# Design review: a minibinder against DNA topoisomerase

The target is DNA topoisomerase (ATP-hydrolyzing) from Cytophagales.

Target sequence: MDFEKLDVELSKIVQLRIKLSEITYADPNYDDIEEELHDLEDDLNEEFGDELEGKLEDIYATLVSDNDVLLPSAYLANKYVPMLPDARGVITYDVQGREGVPIESEQFDGQDVRIVLVPNPTRFVMVINGKSLKDLWRSR

Starting binder: MTREERREEFSDIYRQMRMLIRRFMRGEISEKELMEYLEKLSPQARLYFEVQLERYERRRLRQ

Predicted structure:
């Protein structure tokens, strides 16, 4: 129930991030789109922050990481690669490269490990050495 | 520090960071001024700022 709203709001954020990636700072609409994006990210942190930060705390504990958890919007990727729609027309995304928040863990010493927030379903994905490896948590 | 106190602190930092990065990308402040701000931040806040700055640097290089 709560997660359906989260998917909708997160999908809006991702769509605006994609839109910004398609234009430059010279575009007269850049600032307005960026301001809307920031407002939505702030709303995400305010409305879903307690729940998502709790999930991140559990993830960091499982990965035995000493890093501090950041606000959920910090885990958004710069580039989301849209996947084919499912039977209901819903689009999720792949993430590759140096995306997300790096973490340090003895389990993965010497590797580039990052956590990324992805919609549809809302999930935290572990990215190791630039490749999406597995879902660390899923809303459904 | 409680989760709510952390969120309030980082919300303020997020707003300041967005303003600073925008000004940096438009040439209104120098890289030196930006790095001086980063040096004053806690390790957690600095990590957040560095993650966001990396996003903007990659976008700038592409465009």
């Amino acid at each position: 129930m709560d997660f359906e709203k989260l998917d909708v709001e997160l999908s809006k954020i991702v769509q605006l991030r994609i839109k910004l990636s398609e234009i430059t700072y010279a575009d007269p609409n850049y600032d307005d789109i960026e301001e809307e994006l920031h407002d939505l990210e702030d709303d995400l942190n305010e409305e879903f922050g307690d729940e998502l930060e709790g999930k991140l705390e559990d993830i960091y504990a499982t990965l035995v990481s000493d890093n501090d958890v950041l606000l959920p919007s910090a885990y958004l990727a710069n580039k989301y690669v849209p996947m084919l729609p499912d039977a209901r027309g819903v689009i999720t995304y792949d993430v590759q490269g140096r995306e997300g928040v790096p973490i340090e863990s003895e389990q993965f010493d010497g590797q580039d490990v990052r956590i990324v927030l992805v919609p549809n379903p809302t999930r935290f994905v572990m990215v190791i050495n630039g490749k999406s490896l597995k879902d660390l948590w899923r809303s459904r | 520090m409680t989760r709510e106190e952390r969120r309030e602190e980082f919300s303020d930092i997020y707003r300041q960071m967005r303003m600073l990065i925008r000004r940096f990308m438009r040439g209104e402040i120098s890289e030196k001024e930006l790095m001086e701000y980063l040096e004053k931040l806690s390790p957690q806040a600095r990590l957040y700022f560095e993650v966001q700055l990396e996003r903007y640097e990659r976008r700038r290089l592409r465009q």

All structures and binding outcomes here are computed predictions rather than measurements.

## 1. R18E

Binder R18, on helix 1, rests against target H38 and forms a salt bridge with target D42. Reversing its charge weakens predicted binding, so the starting design remains the current lead. The mutant has no reliable pose, but repulsion between the new glutamate and target D42 is a likely cause.

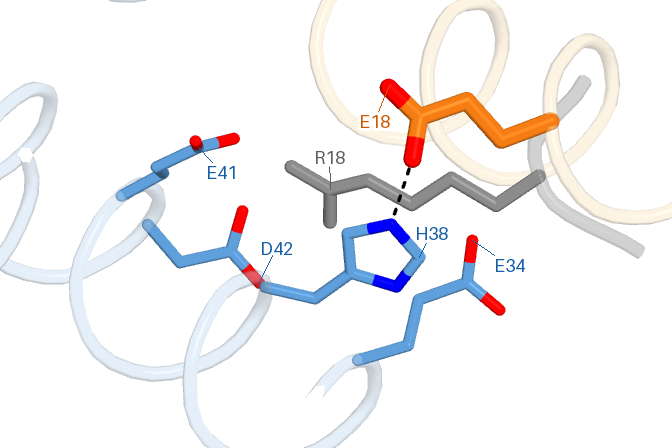
R18E beside target H38 and D42, with the old side chain in gray, the new one in orange and target residues in blue. In every panel, a dashed line is a polar contact in that particular model; a bond that most other predictions lack is treated as absent in the text.

## 2. E54A

This mutation removes a helix 3 carboxylate that pairs with target R98 and R114. The mutant scores about level with the current lead and is not kept. Alanine only grazes target N78, and binder Y56, R58 and R59 also lose contacts. The salt bridges seem to add little, perhaps because water competes for these charges.

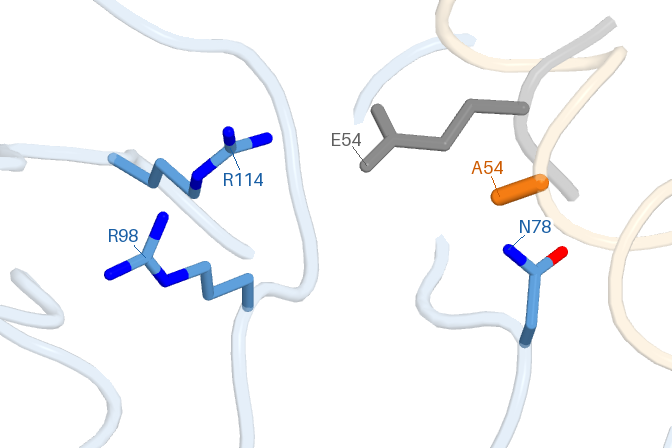
E54A with target N78, R98 and R114.

## 3. R7D

On helix 1, binder R7 lies against target G49 and L71 and forms salt bridges with target D50 and E53. With aspartate here, the modelled interface deteriorates. The binder can no longer be placed with confidence, plausibly because a short acid faces other acids and cannot replace arginine's packing.

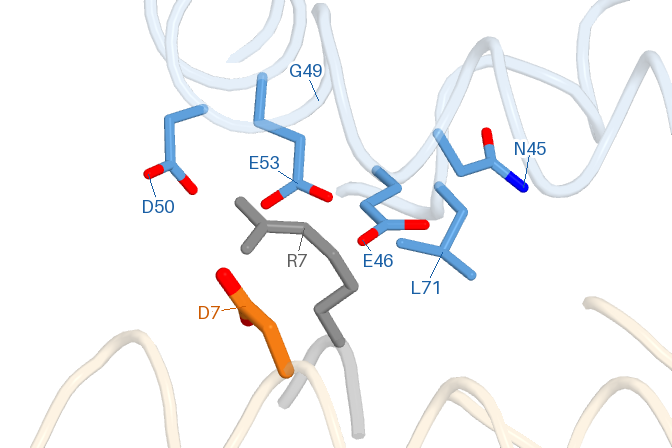
R7D among target G49, D50, E53 and L71.

## 4. R7E

Glutamate brings the same negative charge, on a longer side chain, to the position where binder R7 pairs with target D50 and E53. Predicted binding is far weaker than for the current lead, and no dependable pose emerges. Since extra length brings no rescue, charge is probably the problem for both acids.

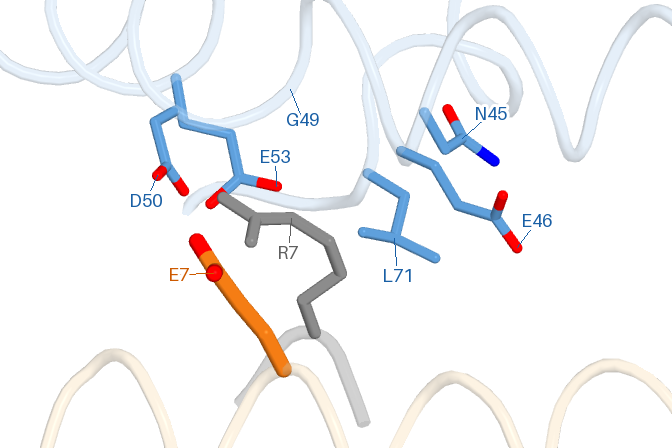
R7E near target G49, D50, E53 and L71.

## 5. R18P

Proline replaces binder R18, the helix 1 partner of target H38 and D42. The mutation is expected to reduce affinity, and the binder's placement becomes uncertain. Like glutamate, proline cannot pair with target D42, and its lack of a backbone NH may also disturb the helix.

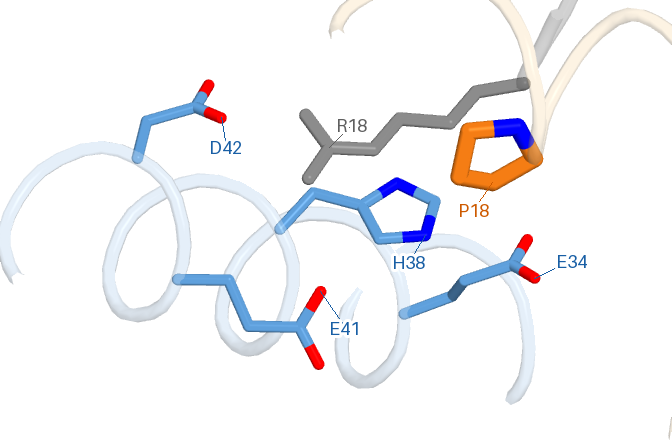
R18P superimposed on the earlier design's pose, with target H38 and D42.

## 6. L47Y, Q52M and R55Y

All three mutations fall on helix 3. Binder L47 contacts target L70 and P102, while binder Q52 skims target R17 and A74. Binder R55 hydrogen-bonds to the target backbone at A74 and L76 and leans on target N78, close to the positive charge of target R17.

Predicted binding is essentially unchanged, and the set is not adopted. Binder Y47 meets target N67, L70 and V101 and hydrogen-bonds to the backbone of target P102. Binder Y55 lies against target R17 and N78, while M52 finds no lasting partner. Contacts also form elsewhere, but binder F10, Y14 and Q44 lose interactions with target L71 or V69, so gains and losses may cancel.

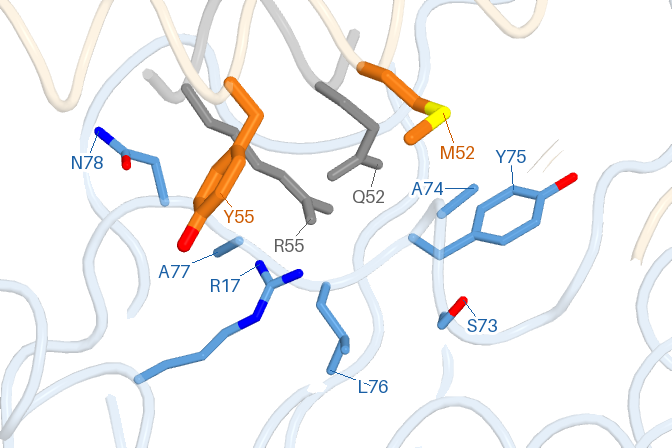
R55Y and Q52M with target R17, A74, L76 and N78.

## 7. F10I

Binder F10, on helix 1, sits against target L71, and the mutation trades its ring for a branched aliphatic chain. The modelled interface improves, making this mutant the current lead. Isoleucine keeps the same partner, and binder L47 gains contact with target V101. The smaller side chain may let the surfaces settle together, though the contacts alone do not establish this.

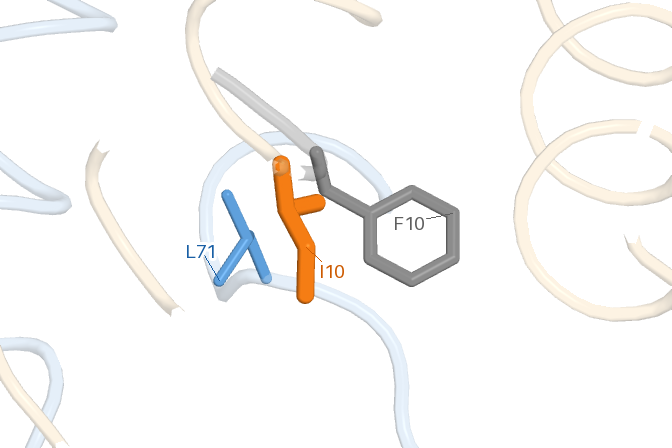
F10I next to target L71.

## 8. P43N

Binder P43, on helix 3, has no persistent contact with the target. Changing it to asparagine gives a mutant that scores far below the current lead and lacks a trustworthy pose. Direct contacts do not explain this; proline may shape the helix so that neighboring binder Q44 reaches the target's D68–L70 loop.

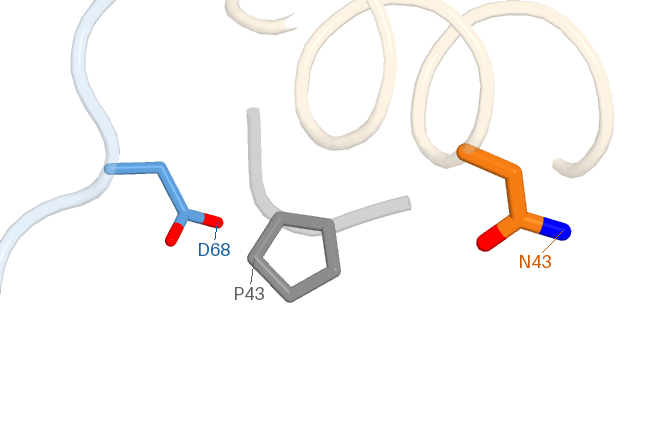
P43N overlaid on the earlier design's pose, with target D68.

## 9. R3K, S11T and R18I

Along helix 1, binder R3 touches target D50, binder S11 brushes target L71, and binder R18 engages target H38 and D42. Mutating them together is expected to reduce affinity sharply. No convincing pose remains. Loss of binder R18 is a reasonable suspect given the earlier single mutants, but its share cannot be separated here.

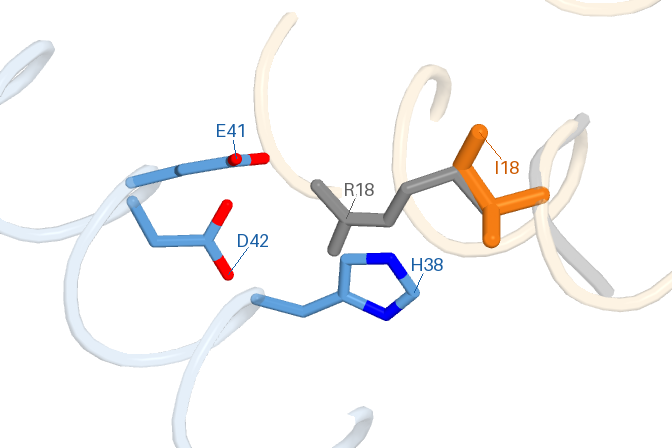
R18I with target H38, E41 and D42.

## 10. R15A

In the current lead, binder R15 on helix 1 also forms a salt bridge with target D42. Trimming it to alanine makes predicted binding weaker. Alanine holds no stable contact, which suggests that binder R18 alone does not make full use of this acidic site.

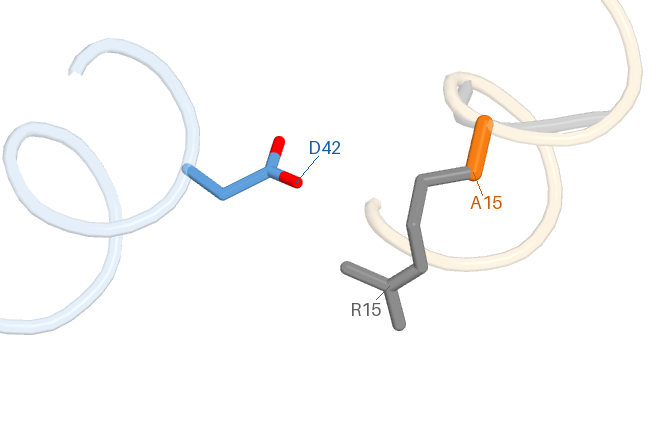
R15A and target D42.

## 11. R18N, R22Y and R55G

Three binder arginines change: R18, which pairs with target D42; R22, also on helix 1, which pairs with target E34; and R55, which bonds to the target backbone at A74 and L76. The modelled interface deteriorates severely, leaving no well-defined pose. Lost charge pairing and a helix loosened by glycine could both contribute.

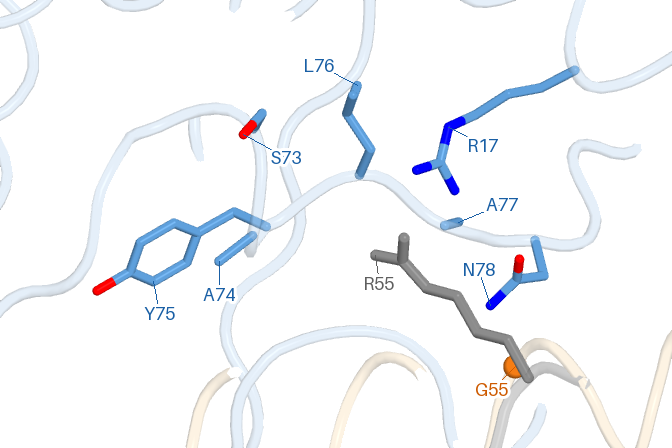
R55G near target R17, A74, L76 and N78.

## 12. R55I

Binder R55 now changes alone. It contacts target A74, L76 and N78, but sits near the like charge of target R17. The isoleucine mutant scores above the current lead and replaces it, carrying F10I along.

Binder I55 still rests on target N78. Binder R18 gains a hydrogen bond to target H38, and binder Y56 and R60 make new contacts with target Y25. Relieving repulsion while keeping nonpolar bulk probably outweighs the lost backbone bonds. Tyrosine and glycine also remove the charge, but accompanying mutations obscure their effects.

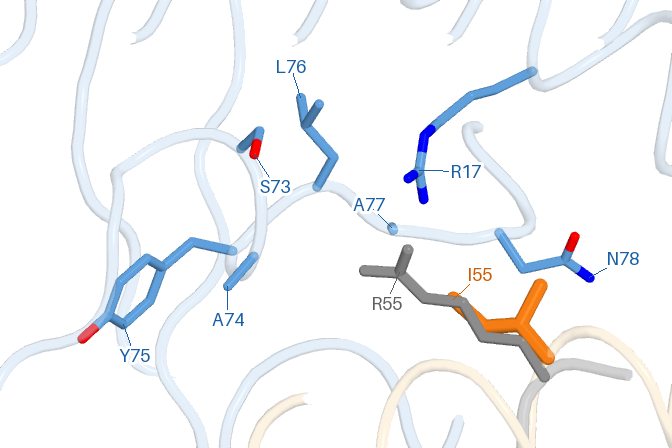
R55I with target R17, A74, L76 and N78.

## 13. I10V, I55T and R60M

Binder I10, I55 and R60 (helix 3) lie against target L71, N78 and Y25, respectively. With all three mutated, predicted binding is much weaker. Binder V10 and T55 keep their partners, and T55 adds a hydrogen bond to target N78. However, binder M60 scarcely reaches target Y25, and binder Y56 loses its backbone hydrogen bond to that residue. Thinner packing may be responsible, though no single mutation can be blamed.

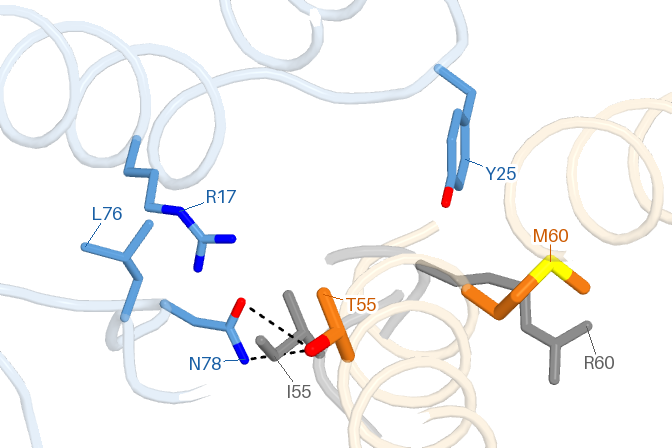
I55T and R60M with target R17, Y25, L76 and N78.

## 14. Y14F

Binder Y14, on helix 1, presses against target L71 and hydrogen-bonds to its backbone. Phenylalanine removes only the hydroxyl. The mutant scores far below the current lead. Its ring makes just glancing contact with target S73 and A74, and binder R3 and R7 lose interactions, although binder R18 gains a salt bridge to target E41. The hydroxyl likely anchors the ring and helps position the whole helix.

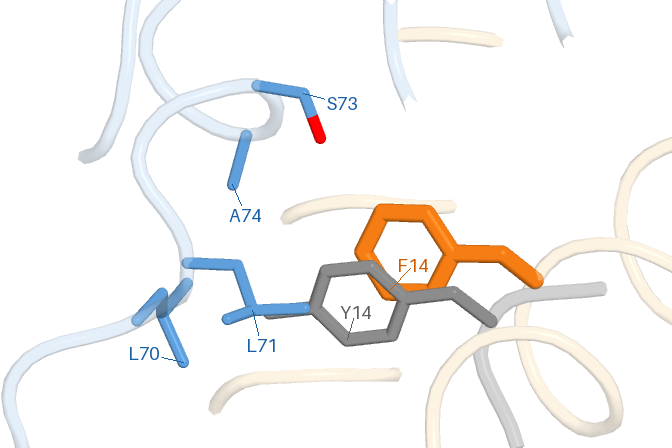
Y14F beside target L70, L71, S73 and A74.

## 15. R3Q

Neutral glutamine replaces binder R3, which contacts target D50 and forms salt bridges with target E53 and E57. Expected affinity stays about the same, and the current lead stands. Glutamine only brushes target D50, so these salt bridges appear dispensable, perhaps because the start of helix 1 is mobile and exposed.

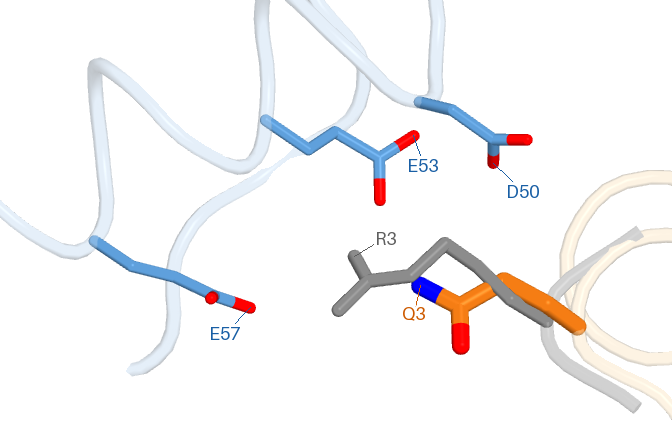
R3Q with target D50, E53 and E57.

## 16. E4K, E28R and E54D

Binder E4 on helix 1 and E28 in a loop have no regular target partners, while binder E54 pairs with target R98 and R114. Together the mutations are expected to enhance affinity, and this mutant becomes the current lead.

Binder K4 and R28 likewise make no sustained contact, and D54 pairs only with target R98. Binder R7 picks up packing against target G49, while binder R58 comes near the like charge of target R98. These contacts do not clearly explain the gain. A more positive binder may suit this acidic target, but none of the mutations is tested alone.

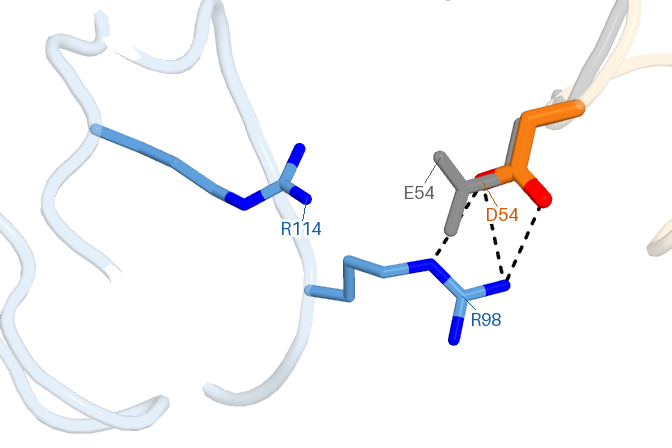
E54D with target R98 and R114.

## The resulting design and what the target favors

The best design is mutant 16, which carries E4K, F10I, E28R, E54D and R55I. Its predicted binding is far stronger than that of the starting binder, and its interface is modelled with confidence.

Final binder: MTRKERREEISDIYRQMRMLIRRFMRGRISEKELMEYLEKLSPQARLYFEVQLDIYERRRLRQ

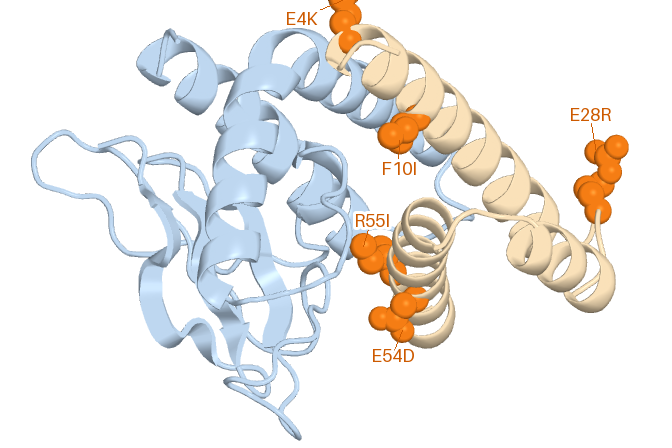
The final complex, with the target in pale blue, the binder in pale orange and side chains that differ from the start as orange spheres.

On helix 1, the predictions favor positive side chains facing the target's acids: binder R7 at target D50, and binder R15 and R18 at target D42. Binder R22 and R26 extend this pattern but are not tested individually. Around target L71, the models prefer isoleucine to phenylalanine at binder position 10, and tyrosine, with its hydroxyl, at position 14.

On helix 3, they favor keeping binder P43 and placing nonpolar isoleucine at position 55, against target N78. Binder Q44, L47 and Y56 supply further packing, though their individual importance is untested. Binder positions 3 and 54 tolerate losing their salt bridges, and added positive charge outside the contact surface may help.

The predictions argue against acids at binder positions 7 and 18, proline at 18, alanine at 15, phenylalanine at 14, asparagine at 43, and shrinking positions 10, 55 and 60 together.